Designing a nanobody against phosphoheptose isomerase

Target, phosphoheptose isomerase from Pseudomonadota: MSDRQAREAARFTGIMEDGALLRRRVAVEMRDSVLAVVDRCEAAMRDGGKLFFCGNGGSSADAQHLACEWTVRLRGAVARPSWPAVALAADSVTMSASGNDFGFAEVFARPLSGLGRRGDVLFGLTTSGRSPNVVRALEVGREMGLATVGLLGGEGEPARGFCDHVLLVPSAETARVQELHITLGHAILELLEDRLTGRR

Starting nanobody: EVQLVESGGGLVQPGGSLRLSCAASGGTSSSSYMGWFRQAPGKEREFVAAIIWSSGGTAYADSVKGRFTISADNSKNTAYLQMNSLKPEDTAVYYCAKVKDNTEKDWGQGTLVTVSS

Predicted complex (target, then binder):
């Protein structure tokens, strides 16, 4: 093995070990917070409410991923009706119009203000905790009476200050944080689906 | 291009108060927020407070809640940090930053706050 290949193998192992450590830490530290989020989502689902998701870049992909699995199918062996979820500004038309007419900080808050109702739940995904358009959406959602959930990283600030529930991955590395965000999203939706279907 | 100028730092006794100012020029503030951060010797820079320009919405680090108040004067394009009940652990260089996207490229030069008897 060349010196370069040895460094690359060690680097790869380090990436995987960092992720494993974070998963174990989150599994212990976030139990109560995750269950509180599931409780709130269950209340919304039973009261005719919706789940909203928003984020930038890879976090937009996560938002669309989770919304799709909620509206279409999460687990292949589980039969259930479609449940309501929206990934905010997922289409280029809404994104560009909101950005052009109201500014990029408003691209999630603007459609949220028309679609959201009291008792709905907003998930804001920001690996830095600093994304202005996510911060603004969380603020607007809270003012409208939505429950706000932050899937955060870094220090989680200032986004944390606008969240009713905080799921802060303790890492400054965007990739590691996003891996945990989708993991937490899947876990929350699986637990919620179990409750709504009476399974597991 | 936004230019940020902090002022109001100094030496103060424990229990005292200071008011920091951060004047912004050259850029647009629409749909963005202003943040205060601090860095104590040998420590990493940490979040203190933020204010959303468009709404006046605020957020605070737990360590300063109830003691510090962030405000803004949009007519002067200036944010303020009122620091009350100061403690020695508040000793740090305080930086303001204007956050427009996921970057914090618009930092001020910092202003030193020393809390000592």
């Amino acid at each position: 093995m060349s010196d370069r290949q040895a460094r690359e193998a060690a680097r790869f192992t380090g990436i995987m070990e960092d992720g494993a450590l974070l998963r174990r830490r989150v599994a212990v530290e976030m139990r109560d917070s995750v269950l509180a989020v599931v409780d709130r989502c269950e209340a919304a689902m039973r009261d005719g409410g919706k789940l909203f998701f928003c984020g930038n870049g890879g976090s937009s992909a996560d938002a669309q991923h989770l919304a799709c699995e909620w509206t279409v199918r999460l687990r292949g062996a589980v039969a259930r009706p479609s449940w309501p979820a929206v990934a905010l500004a997922a289409d280029s038309v809404t994104m560009s119009a909101s950005g052009n007419d109201f500014g990029f900080a408003e691209v999630f808050a603007r459609p949220l203000s028309g679609l959201g109702r009291r008792g709905d739940v907003l998930f804001g995904l920001t690996t830095s905790g600093r994304s202005p358009n996510v911060v603004r959406a969380l603020e607007v959602g809270r003012e409208m009476g939505l429950a706000t959930v932050g899937l955060l990283g870094g220090e989680g600030e200032p986004a944390r200050g606008f969240c009713d529930h905080v799921l802060l991955v303790p890492s400054a590395e965007t990739a590691r944080v996003q891996e945990l965000h989708i993991t937490l999203g899947h876990a929350i939706l699986e637990l919620l689906e179990d409750r709504l279907t009476g399974r597991r | 291009e936004v230019q940020l100028v902090e002022s109001g730092g100094g030496l103060v006794q424990p229990g005292g108060s200071l008011r920091l100012s951060c004047a912004a020029s050259g850029g647009t503030s629409s749909s963005s927020y202003m943040g205060w951060f601090r860095q104590a010797p040998g420590k990493e820079r940490e979040f203190v407070a933020a204010i959303i320009w468009s709404s006046g919405g605020t957020a605070y680090a737990d360590s300063v809640k109830g003691r510090f108040t962030i405000s803004a004067d949009n007519s002067k394009n200036t944010a303020y940090l009122q620091m009350n009940s100061l403690k020695p652990e508040d000793t740090a260089v305080y930086y303001c930053a204007k956050v427009k996207d996921n970057t914090e490229k618009d930092w001020g030069q910092g202003t030193l706050v020393t809390v000592s008897s």

The target site is largely helical. Its nonpolar surface includes Phe104, Pro132, Val135, Pro158 and Phe162, alongside charged residues such as Arg130, Glu139 and Glu157. Numbering is sequential along each chain and follows no antibody scheme.

All structures and binding changes here are computed predictions, not measurements. Each step makes replacements in the template, the best binder so far.

1. What follows from changing tyrosine 33 to valine, alanine 50 to isoleucine, isoleucine 52 to lysine and glutamate 104 to aspartate? Result: Predicted binding is much weaker, and the starting design remains the template. In it, Tyr33 of CDR1 hydrogen-bonds to the backbone of target Arg130, Ala50 and Ile52 of CDR2 cover nonpolar surface, and Glu104 of CDR3 forms a salt bridge with that arginine. The variant has no reliable pose, and no single replacement can be blamed.

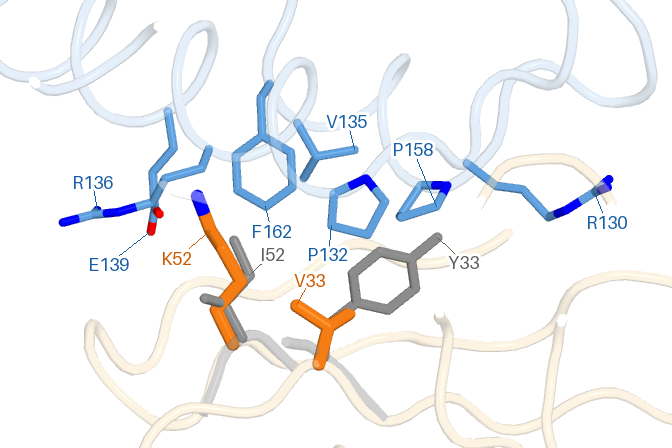
Tyrosine 33 to valine and isoleucine 52 to lysine on the template's pose, with old side chains gray, new ones orange and target residues, including Arg130 and Val135, blue. Throughout, dashed lines are the polar contacts of just the one model drawn; the text counts only contacts that most of the models share.

2. How does the binder respond to changing serine 31 to threonine, threonine 58 to alanine, valine 99 to alanine and lysine 105 to tyrosine? Result: Predicted binding is stronger, and this becomes the template. In CDR3, Tyr105 rests against target Arg130, whereas lysine had no lasting contact. In CDR1, residue 31 trades a hydrogen bond to the backbone of target Phe102 for contact with target Glu106. Binder positions 58 and 99 remain peripheral. The tyrosine is a plausible contributor, though its effect is not isolated.

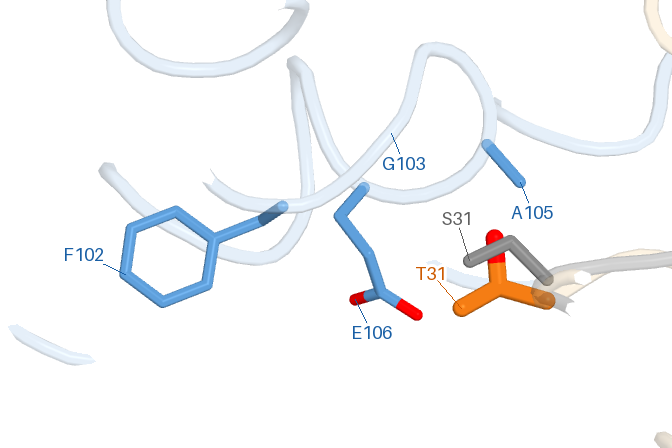
Serine 31 to threonine, near target Phe102, Ala105 and Glu106.

3. What about tyrosine 33 to glutamate with alanine 58 to leucine? Result: Binding is predicted to be far weaker, so neither is kept. The template's Tyr33 lies against target Arg130, Pro132, Val135 and Pro158, while its Ala58 only grazes target Phe162. The variant cannot be placed reliably, perhaps because a carboxylate suits the ring's largely nonpolar surroundings poorly.

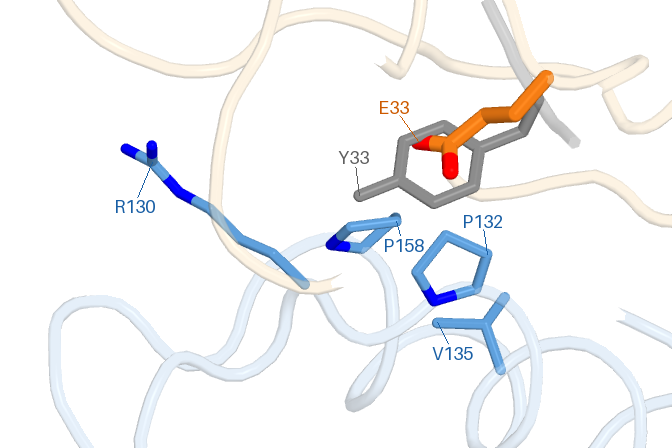
Tyrosine 33 to glutamate on the template's pose, near target Pro132 and Pro158.

4. Within CDR2, what comes of changing isoleucine 52 to leucine and alanine 58 to isoleucine? Result: Predicted binding is about the same, and the template stays. Leucine reaches the same target residues as isoleucine (Val135, Glu139 and Phe162), as suits a nonpolar side chain of equal size. Binder residue 58 still only brushes the target.

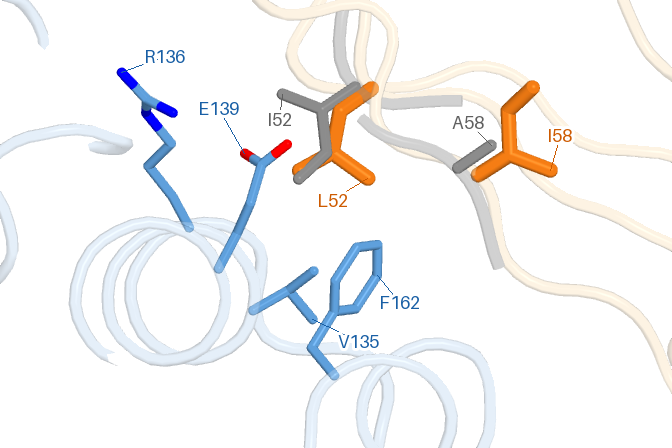
Isoleucine 52 to leucine and alanine 58 to isoleucine, near target Val135 and Phe162.

5. What happens on returning threonine 31 to serine? Result: Predicted binding is essentially unchanged, and Thr31 stays. Contact with target Glu106 gives way to a faint touch on target Pro132. This suggests that the threonine contributed little to the gain in step 2.

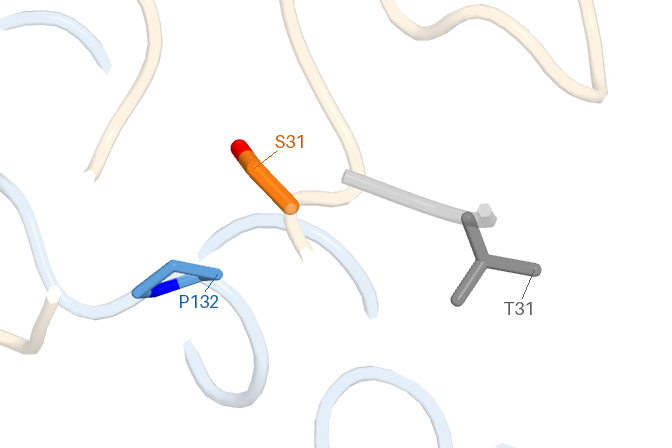
Threonine 31 to serine near target Pro132, with the template laid onto the new pose.

6. How do tyrosine 33 to arginine and isoleucine 52 to phenylalanine fare? Result: The pair gives much weaker predicted binding and is dropped. No dependable pose emerges. Arginine may fail to reproduce the tyrosine's packing on the target prolines, or phenylalanine may crowd target Val135 and Phe162.

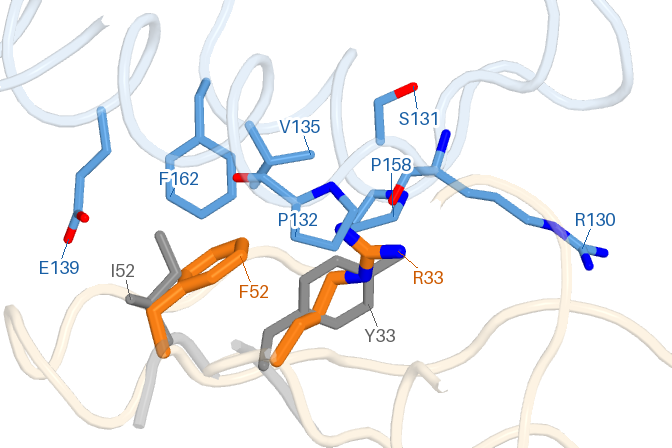
Tyrosine 33 to arginine and isoleucine 52 to phenylalanine on the template's pose, near target Pro132, Val135 and Phe162.

7. In CDR3, what is the effect of returning alanine 99 to valine? Result: Predicted binding is stronger, and Val99 enters the template. Valine packs against target Pro132, which alanine hardly reaches, so its extra methyl groups probably fill a gap. Binder Asp101 also gains contact with target Phe104, while binder Tyr33 loses its contact with the proline. A favorable group of replacements, as in step 2, can thus hide an unfavorable one.

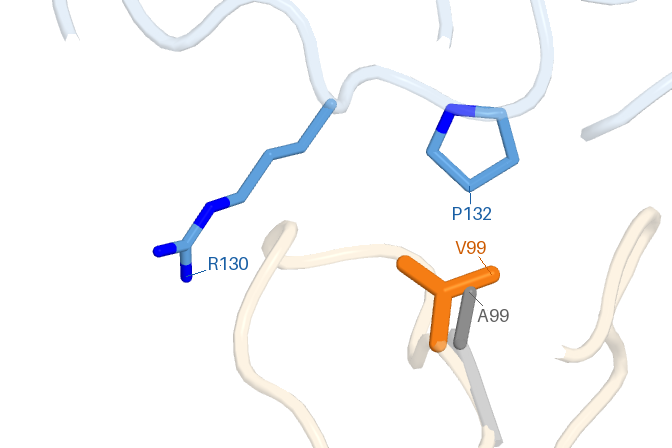
Alanine 99 to valine, near target Arg130 and Pro132.

8. What if isoleucine 52 to leucine accompanies valine 99 to arginine? Result: Far weaker binding is predicted, with no trustworthy pose, and the template stands. Leucine was tolerated in step 4, so suspicion falls on arginine, which is long and charged where compact valine meets target Pro132.

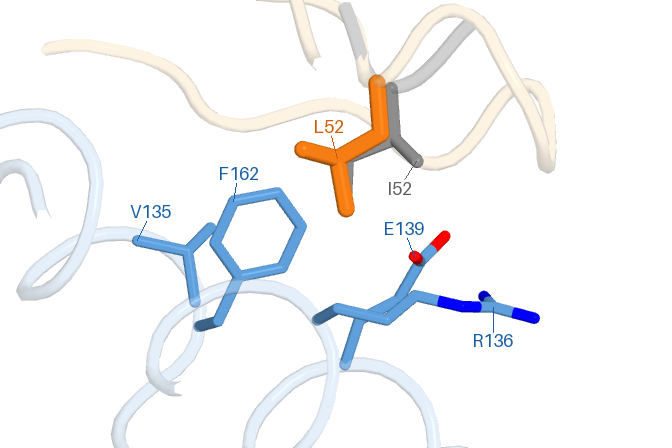
Isoleucine 52 to leucine, near target Val135, Glu139 and Phe162.

9. What do serine 32 to glycine in CDR1 and threonine 103 to glycine in CDR3 do? Result: They make predicted binding stronger, and both are carried forward. Binder residue 32 loses its hydrogen bond to the backbone of target Pro132, but binder Tyr33 regains contact with that proline. Binder residue 103 exchanges packing on target Arg130 and Ser131 for a backbone hydrogen bond to the arginine. Glycine may let the loops settle better, though neither replacement is tested alone.

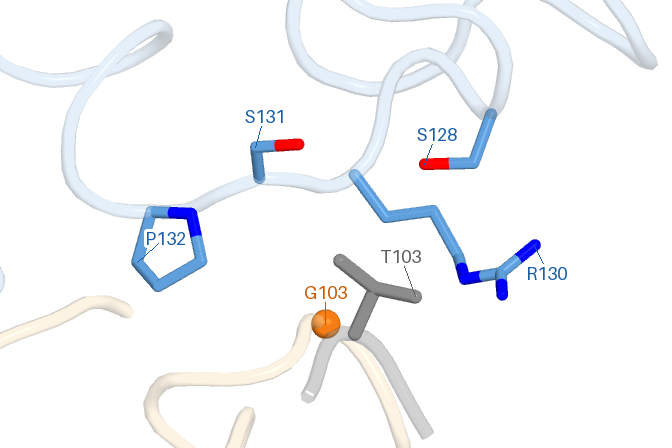
Threonine 103 to glycine, near target Arg130 and Ser131.

10. What follows from serine 55 to aspartate, glycine 57 to asparagine, glycine 103 to asparagine and tyrosine 105 to aspartate? Result: Predicted binding is much weaker, and none is kept. In the template's CDR2, Ser55 and the Gly57 backbone both hydrogen-bond to target Glu139, which an aspartate could repel. Losing the glycines or the ring beside target Arg130 may also matter, but there is no reliable pose to check.

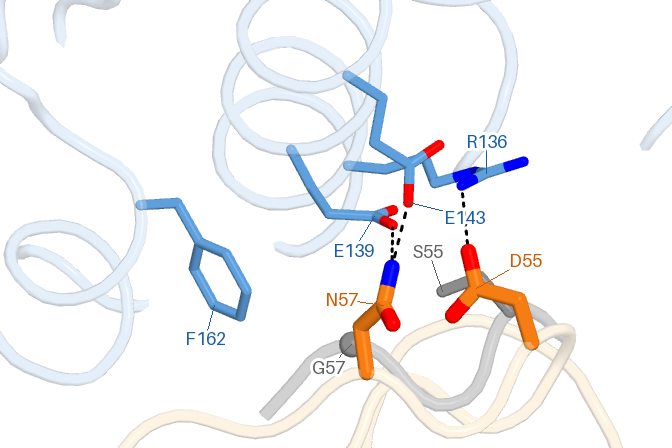
Serine 55 to aspartate and glycine 57 to asparagine, near target Arg136, Glu139 and Glu143.

11. What does tyrosine 33 to alanine do alone? Result: Predicted binding becomes far weaker, with no credible pose, so Tyr33 stays. A methyl group cannot hydrogen-bond to the backbone of target Arg130 or span target Pro132, Val135 and Pro158. This step isolates the tyrosine's importance, and its loss could be enough to explain steps 1, 3 and 6.

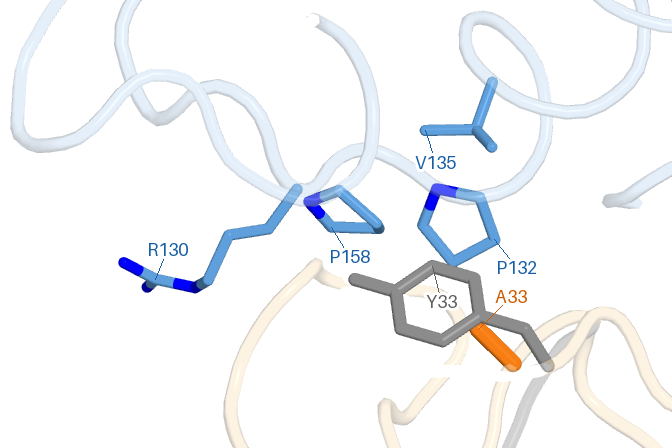
Tyrosine 33 to alanine, near target Arg130, Pro132, Val135 and Pro158.

12. How do glycine 32 to asparagine, valine 99 to leucine, glycine 103 to threonine and tyrosine 105 to lysine fare? Result: The template stands, as predicted binding is much weaker. Binder Leu99 lacks valine's packing on target Pro132, and binder Phe47 and Ala50 lose target Pro158. The new lysine forms a salt bridge with target Glu155 but lies close to target Arg130, which may repel it. Binder Asn32 makes little contact and Thr103 keeps the backbone hydrogen bond, so lost packing and like charges are likelier causes.

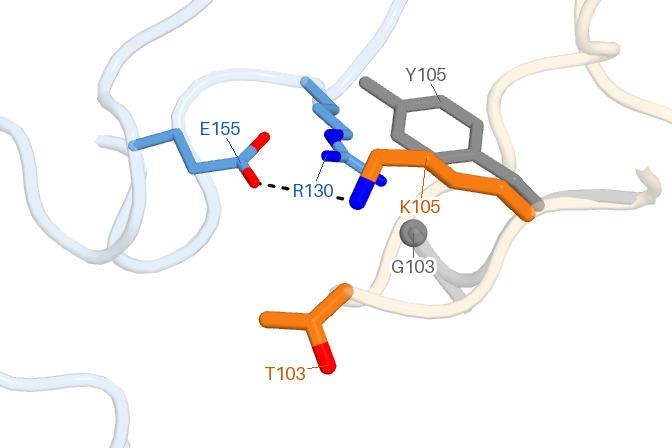
Tyrosine 105 to lysine and glycine 103 to threonine near target Arg130 and Glu155, with the template laid onto the new pose.

13. What about glycine 32 to asparagine with isoleucine 52 to arginine? Result: Much weaker binding is predicted, and both are dropped. Arginine might seem a partner for target Glu139, yet the variant finds no convincing pose. As with lysine in step 1, a charge may fit poorly against target Val135 and Phe162, although the asparagine could also contribute.

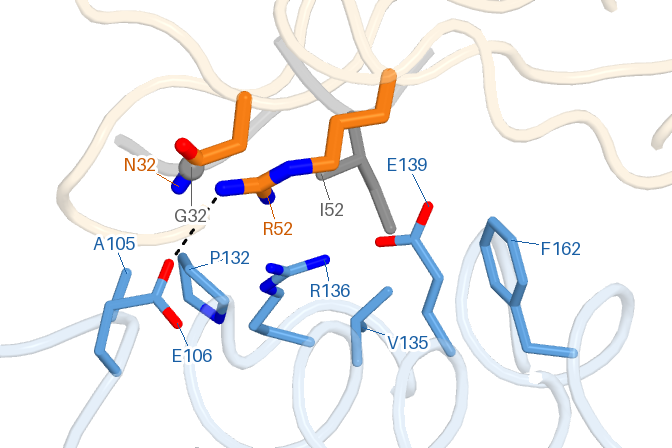
Isoleucine 52 to arginine and glycine 32 to asparagine, near target Pro132, Glu139 and Phe162.

14. What comes of threonine 31 to arginine, tyrosine 33 to proline, aspartate 101 to glutamate and tyrosine 105 to histidine? Result: Predicted binding is far weaker, and the template is retained. Proline removes the aromatic ring and hydroxyl of binder Tyr33, probably explanation enough. With the pose uncertain, the fate of the contacts from binder Asp101 to target Phe104 and binder Tyr105 to target Arg130 is unknown.

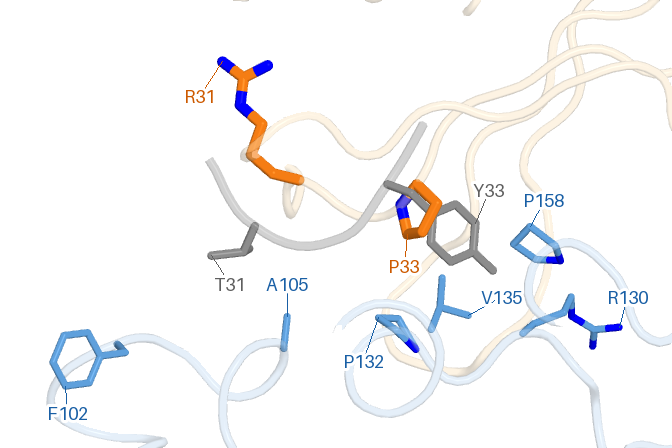
Tyrosine 33 to proline and threonine 31 to arginine, near target Phe102, Arg130 and Pro132.

15. How does the binder respond to glycine 32 to lysine, tyrosine 33 to histidine, alanine 58 to methionine and aspartate 101 to tyrosine? Result: Its predicted binding is much weaker, and nothing carries forward. Histidine is aromatic but shorter than tyrosine, so it may not bridge target Arg130 and Val135. The accompanying replacements and an unreliable pose leave that unproven.

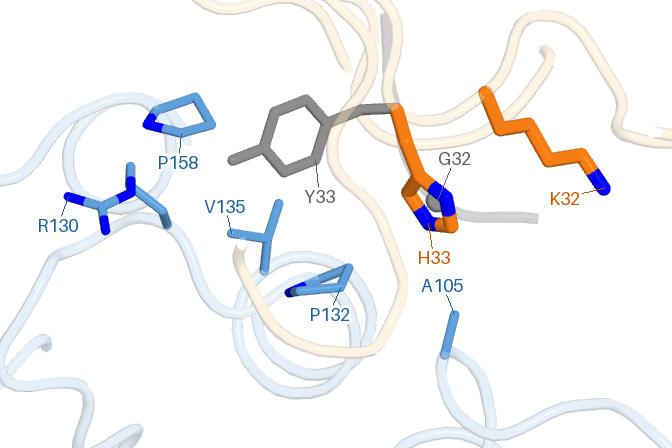
Tyrosine 33 to histidine and glycine 32 to lysine on the template's pose, near target Ala105, Arg130 and Pro132.

16. What happens with threonine 31 to tyrosine, tyrosine 33 to glycine, glycine 103 to tyrosine and tyrosine 105 to serine? Result: The variant has far weaker predicted binding and is set aside. Both binder rings that meet target Arg130 are gone, and no dependable pose remains. Tyrosines at nearby positions apparently cannot stand in for them.

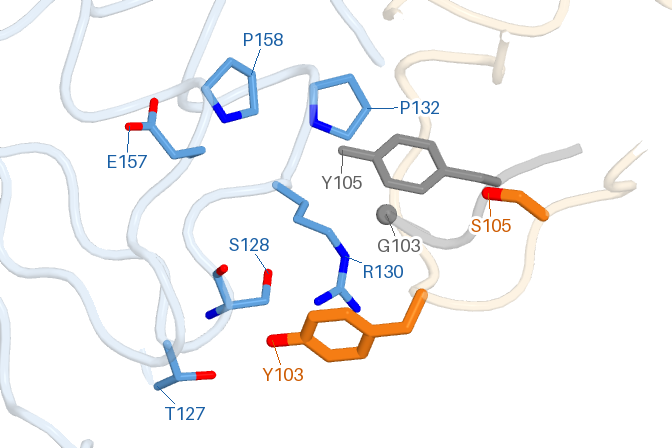
Glycine 103 to tyrosine and tyrosine 105 to serine on the template's pose, near target Arg130 and Glu157.

The best design is the template from step 9, with much stronger predicted binding than the start. It differs by Thr31, Gly32, Ala58, Gly103 and Tyr105, and its interface is modelled with confidence.

Final nanobody: EVQLVESGGGLVQPGGSLRLSCAASGGTSSTGYMGWFRQAPGKEREFVAAIIWSSGGAAYADSVKGRFTISADNSKNTAYLQMNSLKPEDTAVYYCAKVKDNGEYDWGQGTLVTVSS

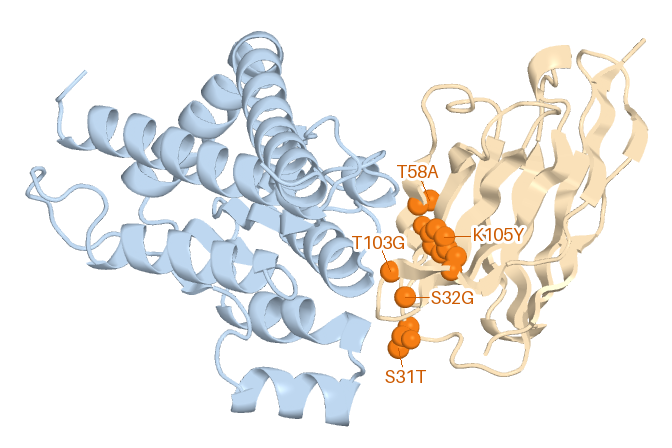
The final complex, with the target pale blue, the binder pale orange and side chains that differ from the start as orange spheres.

Against this target, the predictions favor a binder built around Tyr33, which combines nonpolar packing with a hydrogen bond to the target backbone. They favor valine at binder position 99 against target Pro132, and isoleucine or leucine at 52 against target Val135 and Phe162. The binder's framework Phe47 and CDR2 Ala50 and Ala59 extend this surface, though none is tested alone.

Around that core, the favored binder offers Ser55 and Gly57 to target Glu139, Asp101 to target Phe104, and Gly103 and Tyr105 to target Arg130, with glycine at 32. These preferences rest on grouped replacements. Binder position 31 accepts serine or threonine, and 58 appears tolerant. The predictions argue against replacing Tyr33 and, less directly, against arginine or lysine at 52, side chains larger than valine at 99, an acid at 55 and either charge at 105.